# Nanobody against a LytTR family transcriptional regulator

The target is a LytTR family transcriptional regulator from *Azospirillum doebereinerae*, possibly shown as a single domain.

Target sequence: MKLPLLRGKATVLIDIADVVCLTAQGHYSQATTSSATSLCPLTLAELERRIGLRLFMRVHRKHLVNLRHVDRVDGRWGLHLSGEQKLRIPIGREKVKIVRRLRAV

Starting nanobody (VHH), numbered sequentially along the chain: QVQLQESGGGLVQAGGSLRLSCVASGRIDSSTLMVWFRQAPGKERKFVAAIFNTGTFYAESVKGRFTISRDNAKNTVHLQMNSLKPEDTAVYYCHSLNIDTKERYWGKGTQVTVSS

Predicted complex (target, then binder):
Amino acid sequence: MKLPLLRGKATVLIDIADVVCLTAQGHYSQATTSSATSLCPLTLAELERRIGLRLFMRVHRKHLVNLRHVDRVDGRWGLHLSGEQKLRIPIGREKVKIVRRLRAV
Amino acid sequence: QVQLQESGGGLVQAGGSLRLSCVASGRIDSSTLMVWFRQAPGKERKFVAAIFNTGTFYAESVKGRFTISRDNAKNTVHLQMNSLKPEDTAVYYCHSLNIDTKERYWGKGTQVTVSS
Repeated sequence: MKLPLLRGKATVLIDIADVVCLTAQGHYSQATTSSATSLCPLTLAELERRIGLRLFMRVHRKHLVNLRHVDRVDGRWGLHLSGEQKLRIPIGREKVKIVRRLRAV
Repeated sequence: QVQLQESGGGLVQAGGSLRLSCVASGRIDSSTLMVWFRQAPGKERKFVAAIFNTGTFYAESVKGRFTISRDNAKNTVHLQMNSLKPEDTAVYYCHSLNIDTKERYWGKGTQVTVSS
């Protein structure tokens, strides 16, 4: 699947596999790659329906995370993501399920 | 193949309103992102507004003044432009992107001129 991003003068399509995290921003989302953050004109709910849940997991009401880009899970229930952004995403109350799925992958 | 045709541009005094339309010759489906861009003389093309299904997004410079909408029955996207300023003077382009097929189309543009 390709993800549409708004980049100043044009739309661009990126491979969803290159996206580290999607973060809700009202009626749109911010897509974080290894090197940049860009605006995605789709809601997190629309993205969740289109991507499916094999590669991405809704770990928080505002965050959809690419499981292939999780470096580690810390002792305070945070996901540390790969890339230059060094994002830490808090895990919601379903952390037991998330930890089991990450270990099974 | 989709062809896009903009209309509704013209000359208007500052504070006035215009309604742009973009008619698509092919069907716009639920995977089609519709975007308005504009390009002022001597400047780079810039994003104005976008619509995907019911979700809308606007550039900060036009938020609260412009409204994007779509009419699925007429295969048309509109840009209602209120409280126009001379800084809004540009050629306005309609752009479509189908995120499933990856097809992209551009209209030829419609001129909007806002006089002081």

Every structure and every outcome below is a model's computed opinion of the interface; none was measured in a laboratory.

## D100W

The first candidate changed D100, in CDR3 of the binder. There the aspartate formed a salt bridge with the target's R50, and the mutation put a large, neutral aromatic in its place. It was predicted to bind far more weakly than the starting design, which stayed the current lead. The model found no placement for W100 that it could trust. A likely reason is charge: tryptophan has none to offer an arginine.

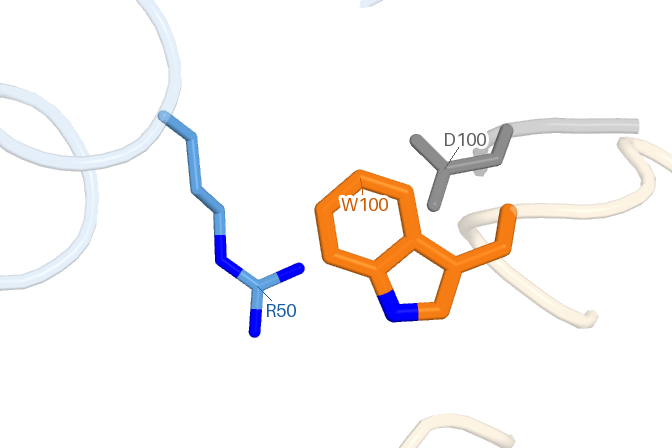
Close-up of D100W with the target's R50; the old side chain is gray, the new one orange and the target blue. Throughout, dashed lines are the polar contacts of just the one model drawn; only those that persist from model to model count as bonds in the text.

## F57L

F57, in CDR2, packed against the target's Y28 and made no other steady contact. Leucine is also hydrophobic, but smaller and not aromatic. The mutation was predicted to be beneficial, and L57 was carried forward in the new current lead. The leucine packed against L6, Y28, L39 and P41 of the target, while neighboring T56 gained a backbone-to-backbone hydrogen bond with H27. The smaller aliphatic side chain probably suited this largely greasy patch better than the phenyl ring did.

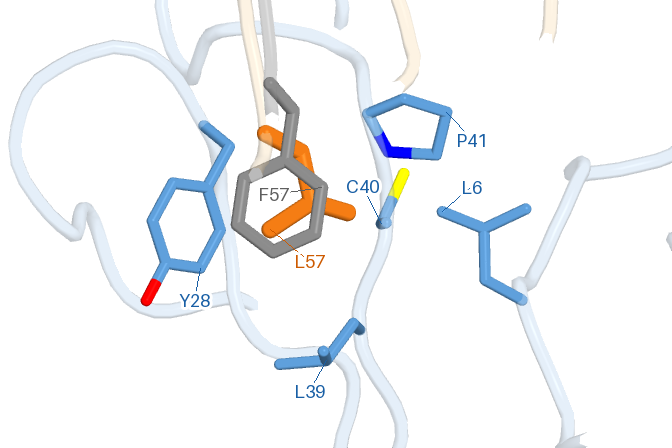
Close-up of F57L with the target's L6, Y28, L39 and P41.

## N53G, L57F and R104E

This candidate combined three mutations. N53 in CDR2 only grazed the target's E46, L57 packed on L6, Y28, L39 and P41, and R104 in CDR3 lay loosely near T11, V12 and L13. They became glycine, phenylalanine and glutamate. Together they ranked far lower than the current lead, and none was kept. No reliable pose emerged for any of the three. The swap from positive to negative charge at 104 and the return of the ring at 57 are both plausible causes, but the trial could not separate them.

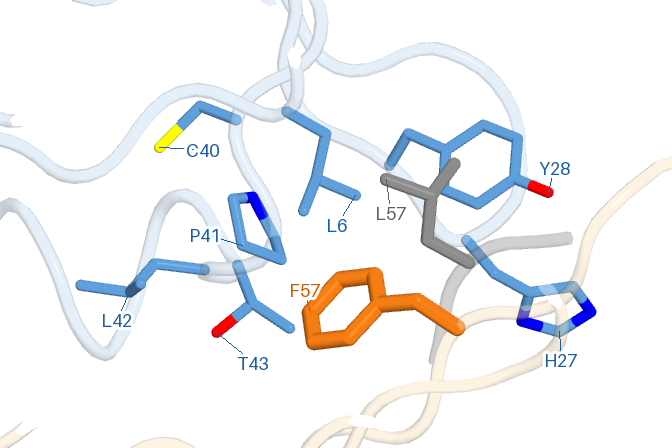
Close-up of L57F with the target's L6, Y28, P41 and neighboring residues.

## G55L

G55 sits in CDR2, where it came close to the target's H27, P41 and T43 without packing firmly on any of them. The mutation gave this bare position a bulky hydrophobic side chain. It was predicted to be strongly deleterious, so the glycine stayed. The model could not place the leucine with confidence. Space is the simplest explanation: glycine has no side chain, and there may be little room for one so near the target.

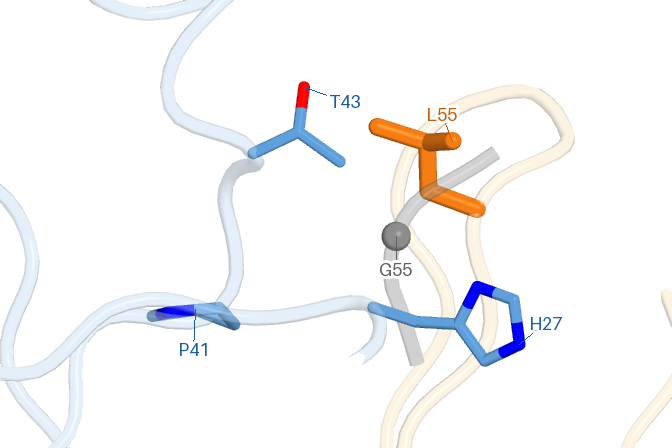
Close-up of G55L with the target's H27, P41 and T43.

## G55D

The same glycine, with the same light touches to H27, P41 and T43, was next changed to aspartate, which is smaller than leucine and negatively charged. This too was predicted to diminish binding by a wide margin, leaving the current lead as it was. Again the modelled position of the new residue was untrustworthy. Since a greasy and a charged side chain both fared badly, added size is a likelier common cause than polarity.

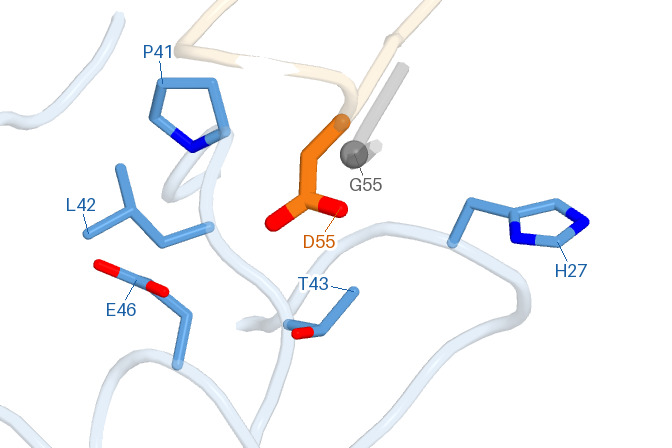
Close-up of G55D with the target's H27, P41, T43 and E46.

## F52L, L57D and I99G

Three hydrophobic residues changed at once. F52 in CDR2 packed on the target's L42, E46 and R50; L57 packed on L6, Y28, L39 and P41; and I99 in CDR3 packed on P4 and R50. Their replacements were leucine, aspartate and glycine. The candidate was predicted to bind far more weakly than the current lead, and all three original residues remained. No dependable contacts were modelled. Putting a charge at 57 and removing the side chain at 99 would both be expected to cost hydrophobic packing, though their shares of the loss are unknown.

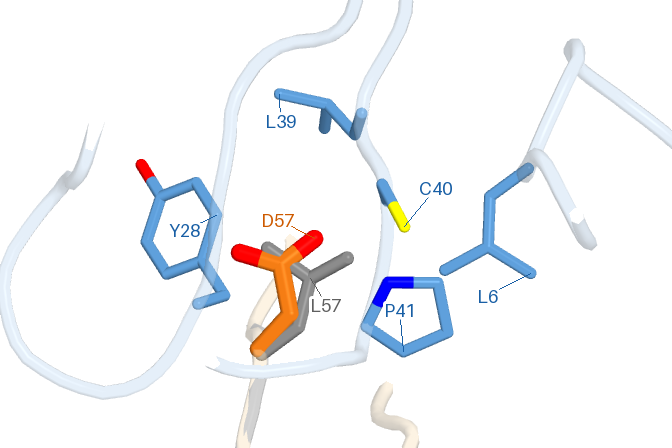
Close-up of L57D, laid onto the earlier design's pose, with the target's L6, Y28, L39 and P41.

## A50V, T56S and R104V

A50, in CDR2, lightly touched the target's L6 and P41. T56 shared a backbone-to-backbone hydrogen bond with H27, and R104 lay loosely against T11, V12 and L13. The mutations made 50 slightly larger, 56 slightly smaller and 104 hydrophobic. The set was predicted to be very harmful, and the current lead did not change. The model gave no credible arrangement for the new residues, so the contacts do not show which of these fairly modest changes mattered.

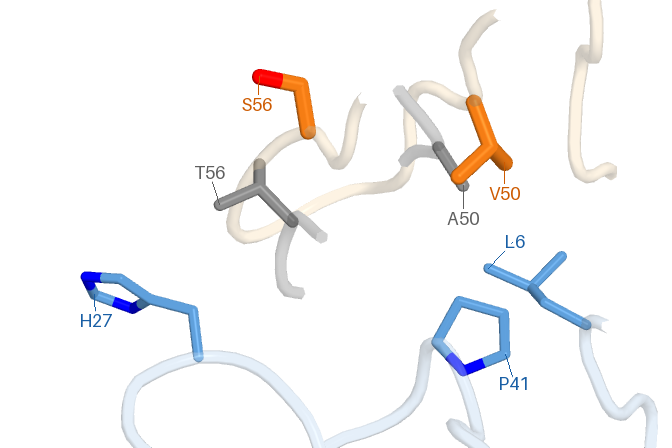
Close-up of A50V and T56S with the target's L6, H27 and P41.

## L97W

L97, in CDR3, packed on the target's L13. Tryptophan kept the position hydrophobic but made it much larger. The candidate ranked far lower than the current lead, and L97 was retained. The tryptophan had no trustworthy modelled position. With hydrophobic character preserved, excess bulk is the likeliest problem.

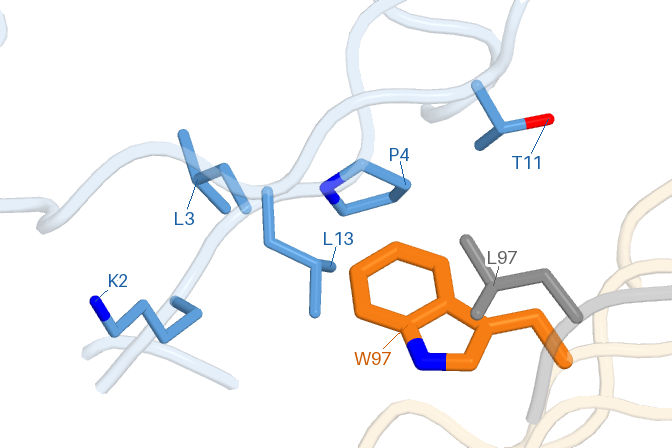
Close-up of L97W with the target's K2, P4, T11 and L13.

## R104L

Here R104 was tested alone. In the current lead it made only loose contact with T11, V12 and L13 of the target, and the mutation replaced its long, positively charged side chain with a neutral, greasy one. It was predicted to be deleterious, though not on the scale of the largest losses, and the arginine stayed. L104 held no steady contact, and the hydrogen bond between T56 and H27 disappeared. Leucine's lack of charge and hydrogen-bonding groups may explain the drop, but R104's own contacts were too light to make this certain.

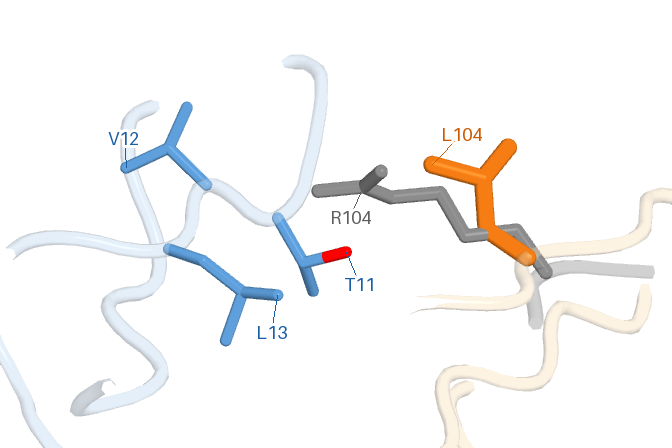
Close-up of R104L with the target's T11, V12 and L13.

## D100I

D100, still in its salt bridge with the target's R50, was changed to isoleucine, a neutral side chain much smaller than tryptophan. The result was again predicted to be severely harmful, and the current lead kept its aspartate. No confident placement was found for I100. Large or medium-sized, neither neutral hydrophobic residue could replace the negative charge facing R50.

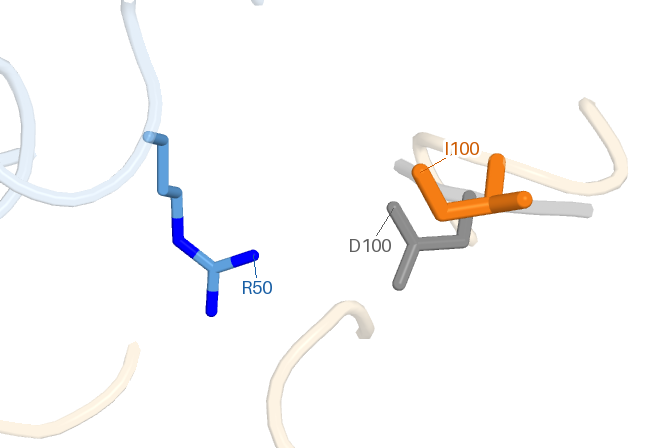
Close-up of D100I with the target's R50.

## T56S, L57D and D100N

This candidate changed T56, with its backbone hydrogen bond to H27; L57, packed on L6, Y28, L39 and P41; and D100, in its salt bridge with R50. The new residues were serine, aspartate and asparagine. Predicted binding fell sharply, and nothing was carried forward. The modelled interface could not be relied on. Asparagine is close to aspartate in size but lacks its charge, which fits the earlier results at 100, yet the charge introduced at 57 could be equally to blame.

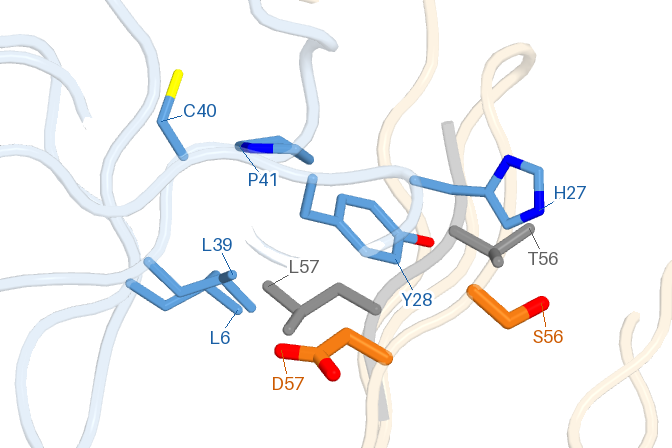
Close-up of T56S and L57D with the target's L6, H27, Y28, L39 and P41.

## F52Y

F52 packed on the target's L42, E46 and R50. Tyrosine kept the ring and added a hydroxyl group. This mutation was predicted to be neutral, ranking about level with the current lead, which kept F52. Y52 still packed on L42 and E46 and gained a hydrogen bond to R50. Meanwhile, S30 lost its backbone hydrogen bond to R50, and T56 lost its bond to H27. The gain and the losses may roughly have cancelled out.

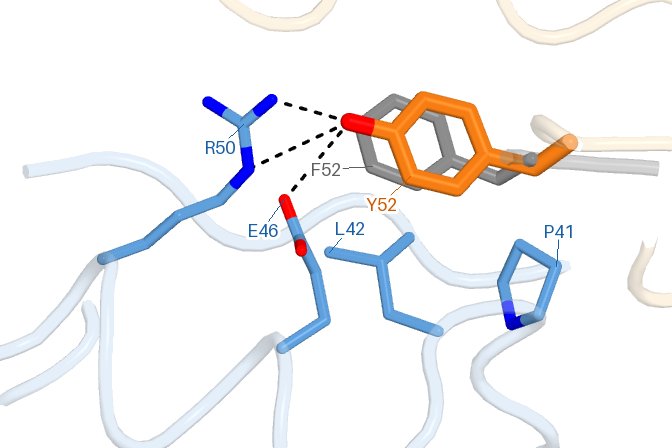
Close-up of F52Y with the target's P41, L42, E46 and R50.

## S30T, N53G and L57G

S30, in CDR1, used its backbone to hydrogen-bond the target's R50. N53 grazed E46, and L57 packed on L6, Y28, L39 and P41. The mutations were to threonine, glycine and glycine. The candidate was predicted to bind more weakly, so the current lead stood. T30 preserved the backbone bond to R50, G53 had no steady contact, and G57 only brushed Y28, although A50 now packed on P41. Losing the side chain at 57 is a reasonable suspect, but the three changes were not tested separately.

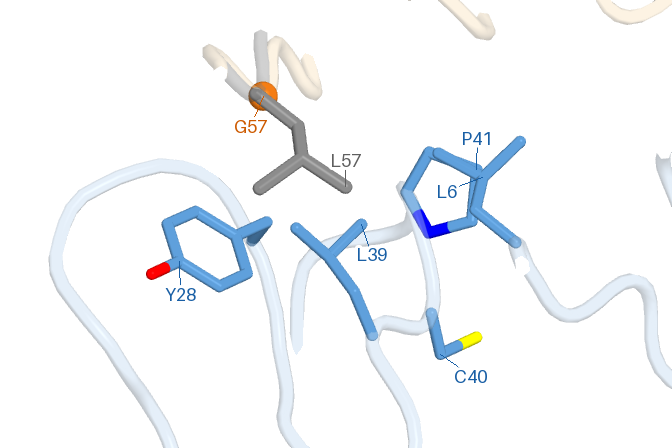
Close-up of L57G with the target's L6, Y28, L39 and P41.

## L57Y

L57, packed on L6, Y28, L39 and P41, was replaced on its own by tyrosine, which is larger, aromatic and partly polar. The candidate ranked lower than the current lead, and leucine stayed. Y57 packed on H27, Y28 and P41, and its side chain hydrogen-bonded the backbone of P41. It no longer packed on L6 or L39, however, and the hydrogen bonds from S30 and S31 to R50 and from T56 to H27 were lost. The larger, more polar ring probably suited the greasy patch less well.

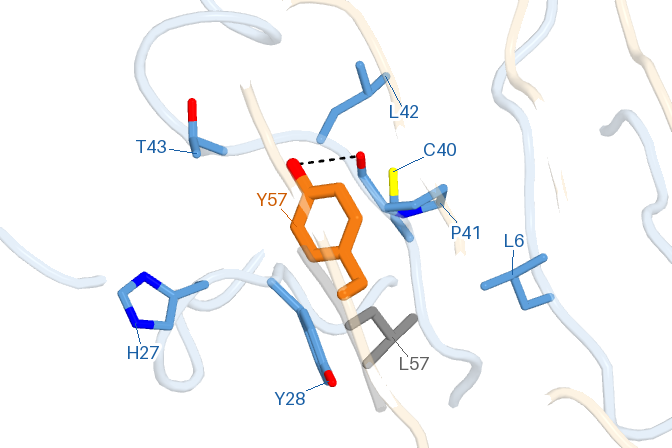
Close-up of L57Y with the target's L6, H27, Y28, P41 and neighboring residues.

## H95L

H95, in CDR3, both hydrogen-bonded and packed on the target's T11. Leucine could offer only hydrophobic contact. The mutation was predicted to be harmful, and H95 was retained. L95 barely met T11. Elsewhere, V35 lost its packing on L6, while R45 and F47 lost hydrogen bonds to K9 and G8. A new salt bridge from E44 to K9 and packing of A50 on P41 did not make up for this. Leucine's inability to hydrogen-bond T11 is the most direct explanation.

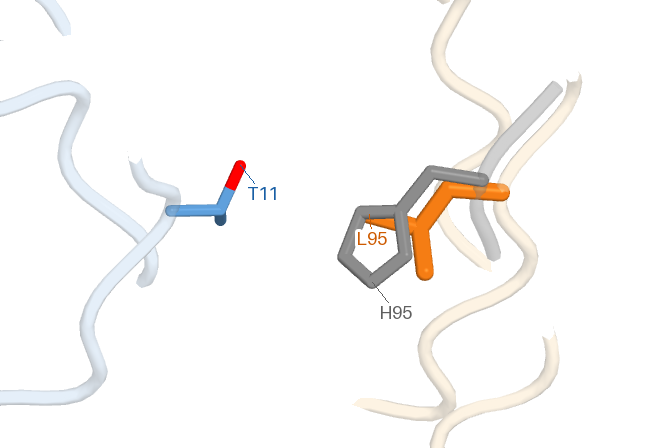
Close-up of H95L with the target's T11.

## S31N, G55A and L57F

S31, in CDR1, hydrogen-bonded the target's R50; G55 lay near H27, P41 and T43; and L57 packed on L6, Y28, L39 and P41. They became asparagine, alanine and phenylalanine. The combination was predicted to diminish binding, and the current lead was unchanged. N31 kept the bond to R50, A55 only skimmed H27, and F57 packed on Y28 and P41 but not on L6 or L39. T56 also lost its bond to H27. The narrower packing at 57 may have contributed, though the methyl group added at 55 cannot be excluded.

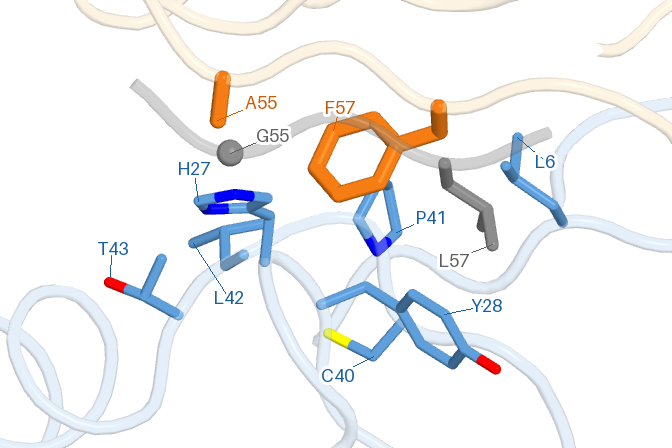
Close-up of G55A and L57F with the target's L6, H27, Y28, P41 and neighboring residues.

## F52R

F52, packed on L42, E46 and R50 of the target, was changed to arginine, which is long, flexible and positively charged. The candidate was predicted to bind more tightly, and R52 joined L57 in the new current lead. The arginine formed a salt bridge with E46, and its side chain hydrogen-bonded the backbone of P41. It also packed on Y28 and bonded to it through its own backbone. E44 and R45 gained contacts with K9, and L97 with P4, while S30 and S31 lost their bonds to R50 and T56 its backbone-to-backbone bond with H27. The opposite charge of E46 probably favored arginine.

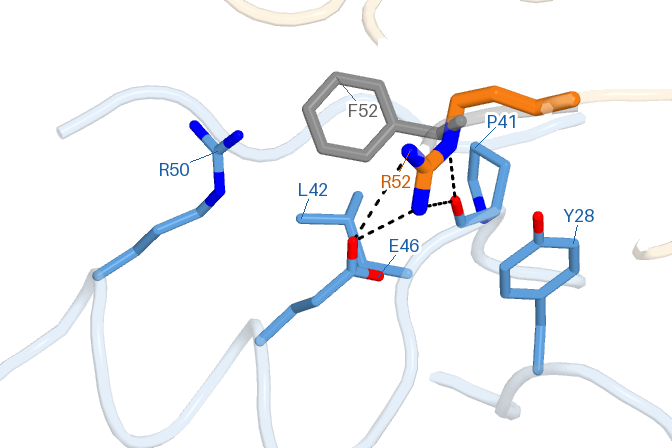
Close-up of F52R with the target's Y28, P41, L42, E46 and R50.

## T32D, N53G and T56Y

T32, in CDR1, had no steady contact with the target. N53 now grazed Y28, and T56 hydrogen-bonded H27 through both its backbone and its side chain. The mutations were to aspartate, glycine and tyrosine. Together they were predicted to boost binding, and all three were carried forward. D32 and G53 made no steady contact, whereas Y56 packed on H27. F47 gained packing on G8, while R45 and R52 lost packing on K9 and Y28. Contact between two aromatic side chains at 56 may have helped, but no candidate isolated it from the other two changes.

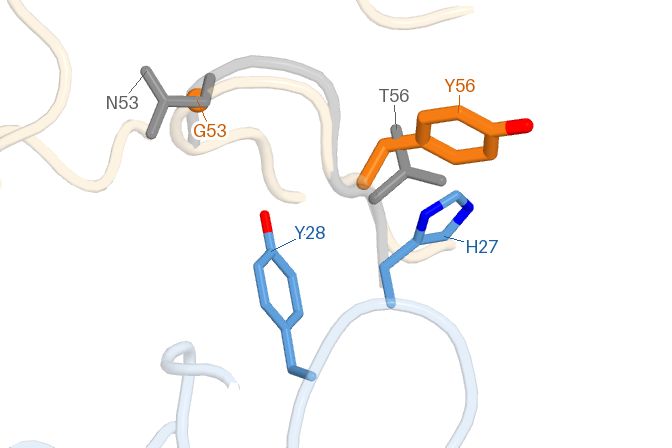
Close-up of N53G and T56Y with the target's H27 and Y28.

## L97F

L97, now packed on the target's P4 and T11, was changed to phenylalanine, a larger hydrophobic residue but smaller than tryptophan. The mutation was predicted to be deleterious, so L97 stayed. F97 packed on P4, T11 and also L13, yet K102 lost its packing on K2. Wider contact at 97 did not bring a better ranking; the added bulk may have disturbed its surroundings.

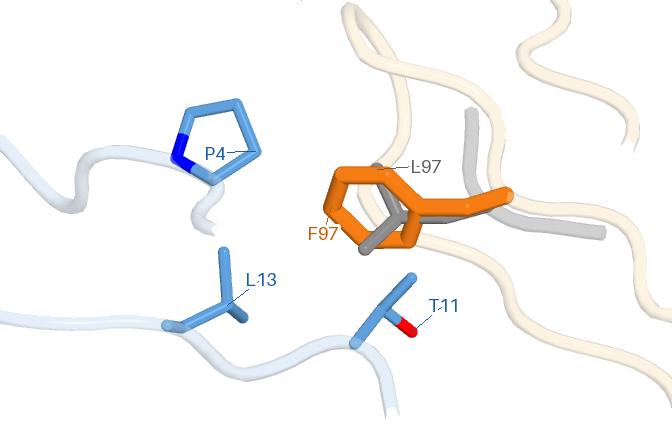
Close-up of L97F with the target's P4, T11 and L13.

## The final design

The best design overall was the one carrying F57L, F52R, T32D, N53G and T56Y. It was predicted to bind far more tightly than the starting nanobody, with a confidently modelled interface.

Final sequence: QVQLQESGGGLVQAGGSLRLSCVASGRIDSSDLMVWFRQAPGKERKFVAAIRGTGYLYAESVKGRFTISRDNAKNTVHLQMNSLKPEDTAVYYCHSLNIDTKERYWGKGTQVTVSS

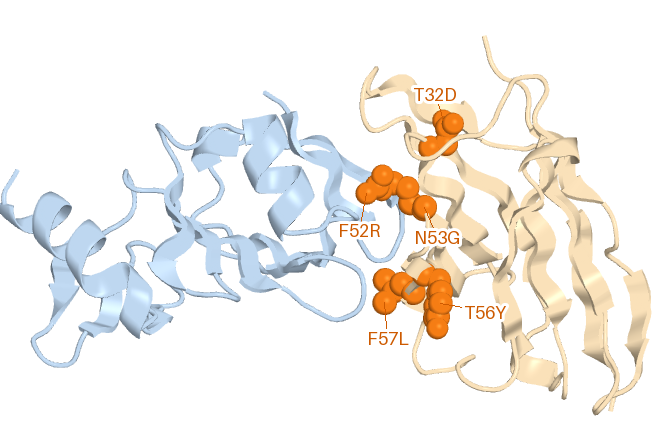
The whole final complex, with the target pale blue, the binder pale orange and the side chains that differ from the start shown as orange spheres.

## What this target wants from a binder

The predictions favor a negative charge at binder position 100, facing the target's R50. Both neutral residues tested there alone lost heavily, and asparagine did no better in combination. At 52 they favor arginine, which can reach E46 and the backbone of P41; phenylalanine and tyrosine ranked about equally below it.

Position 57 favors a medium-sized aliphatic side chain. Leucine beat phenylalanine and tyrosine in single changes, while aspartate and glycine appeared only in losing combinations. L57 is not among the steady contacts of the final model, so this lesson rests on the rankings. At 97, leucine is favored over larger aromatics, even when those add contacts.

H95 is best left able to hydrogen-bond T11, and R104 is best kept, although its contacts varied. Position 55 favors glycine: leucine and aspartate were both strongly disfavored, and alanine was tried only within a weaker combination. Tyrosine at 56 looks promising against H27, but its benefit remains tied to T32D and N53G. Overall, the predictions advise against removing the charge at 100, adding bulk at 55 or 97, or putting a charge into the greasy patch around 57.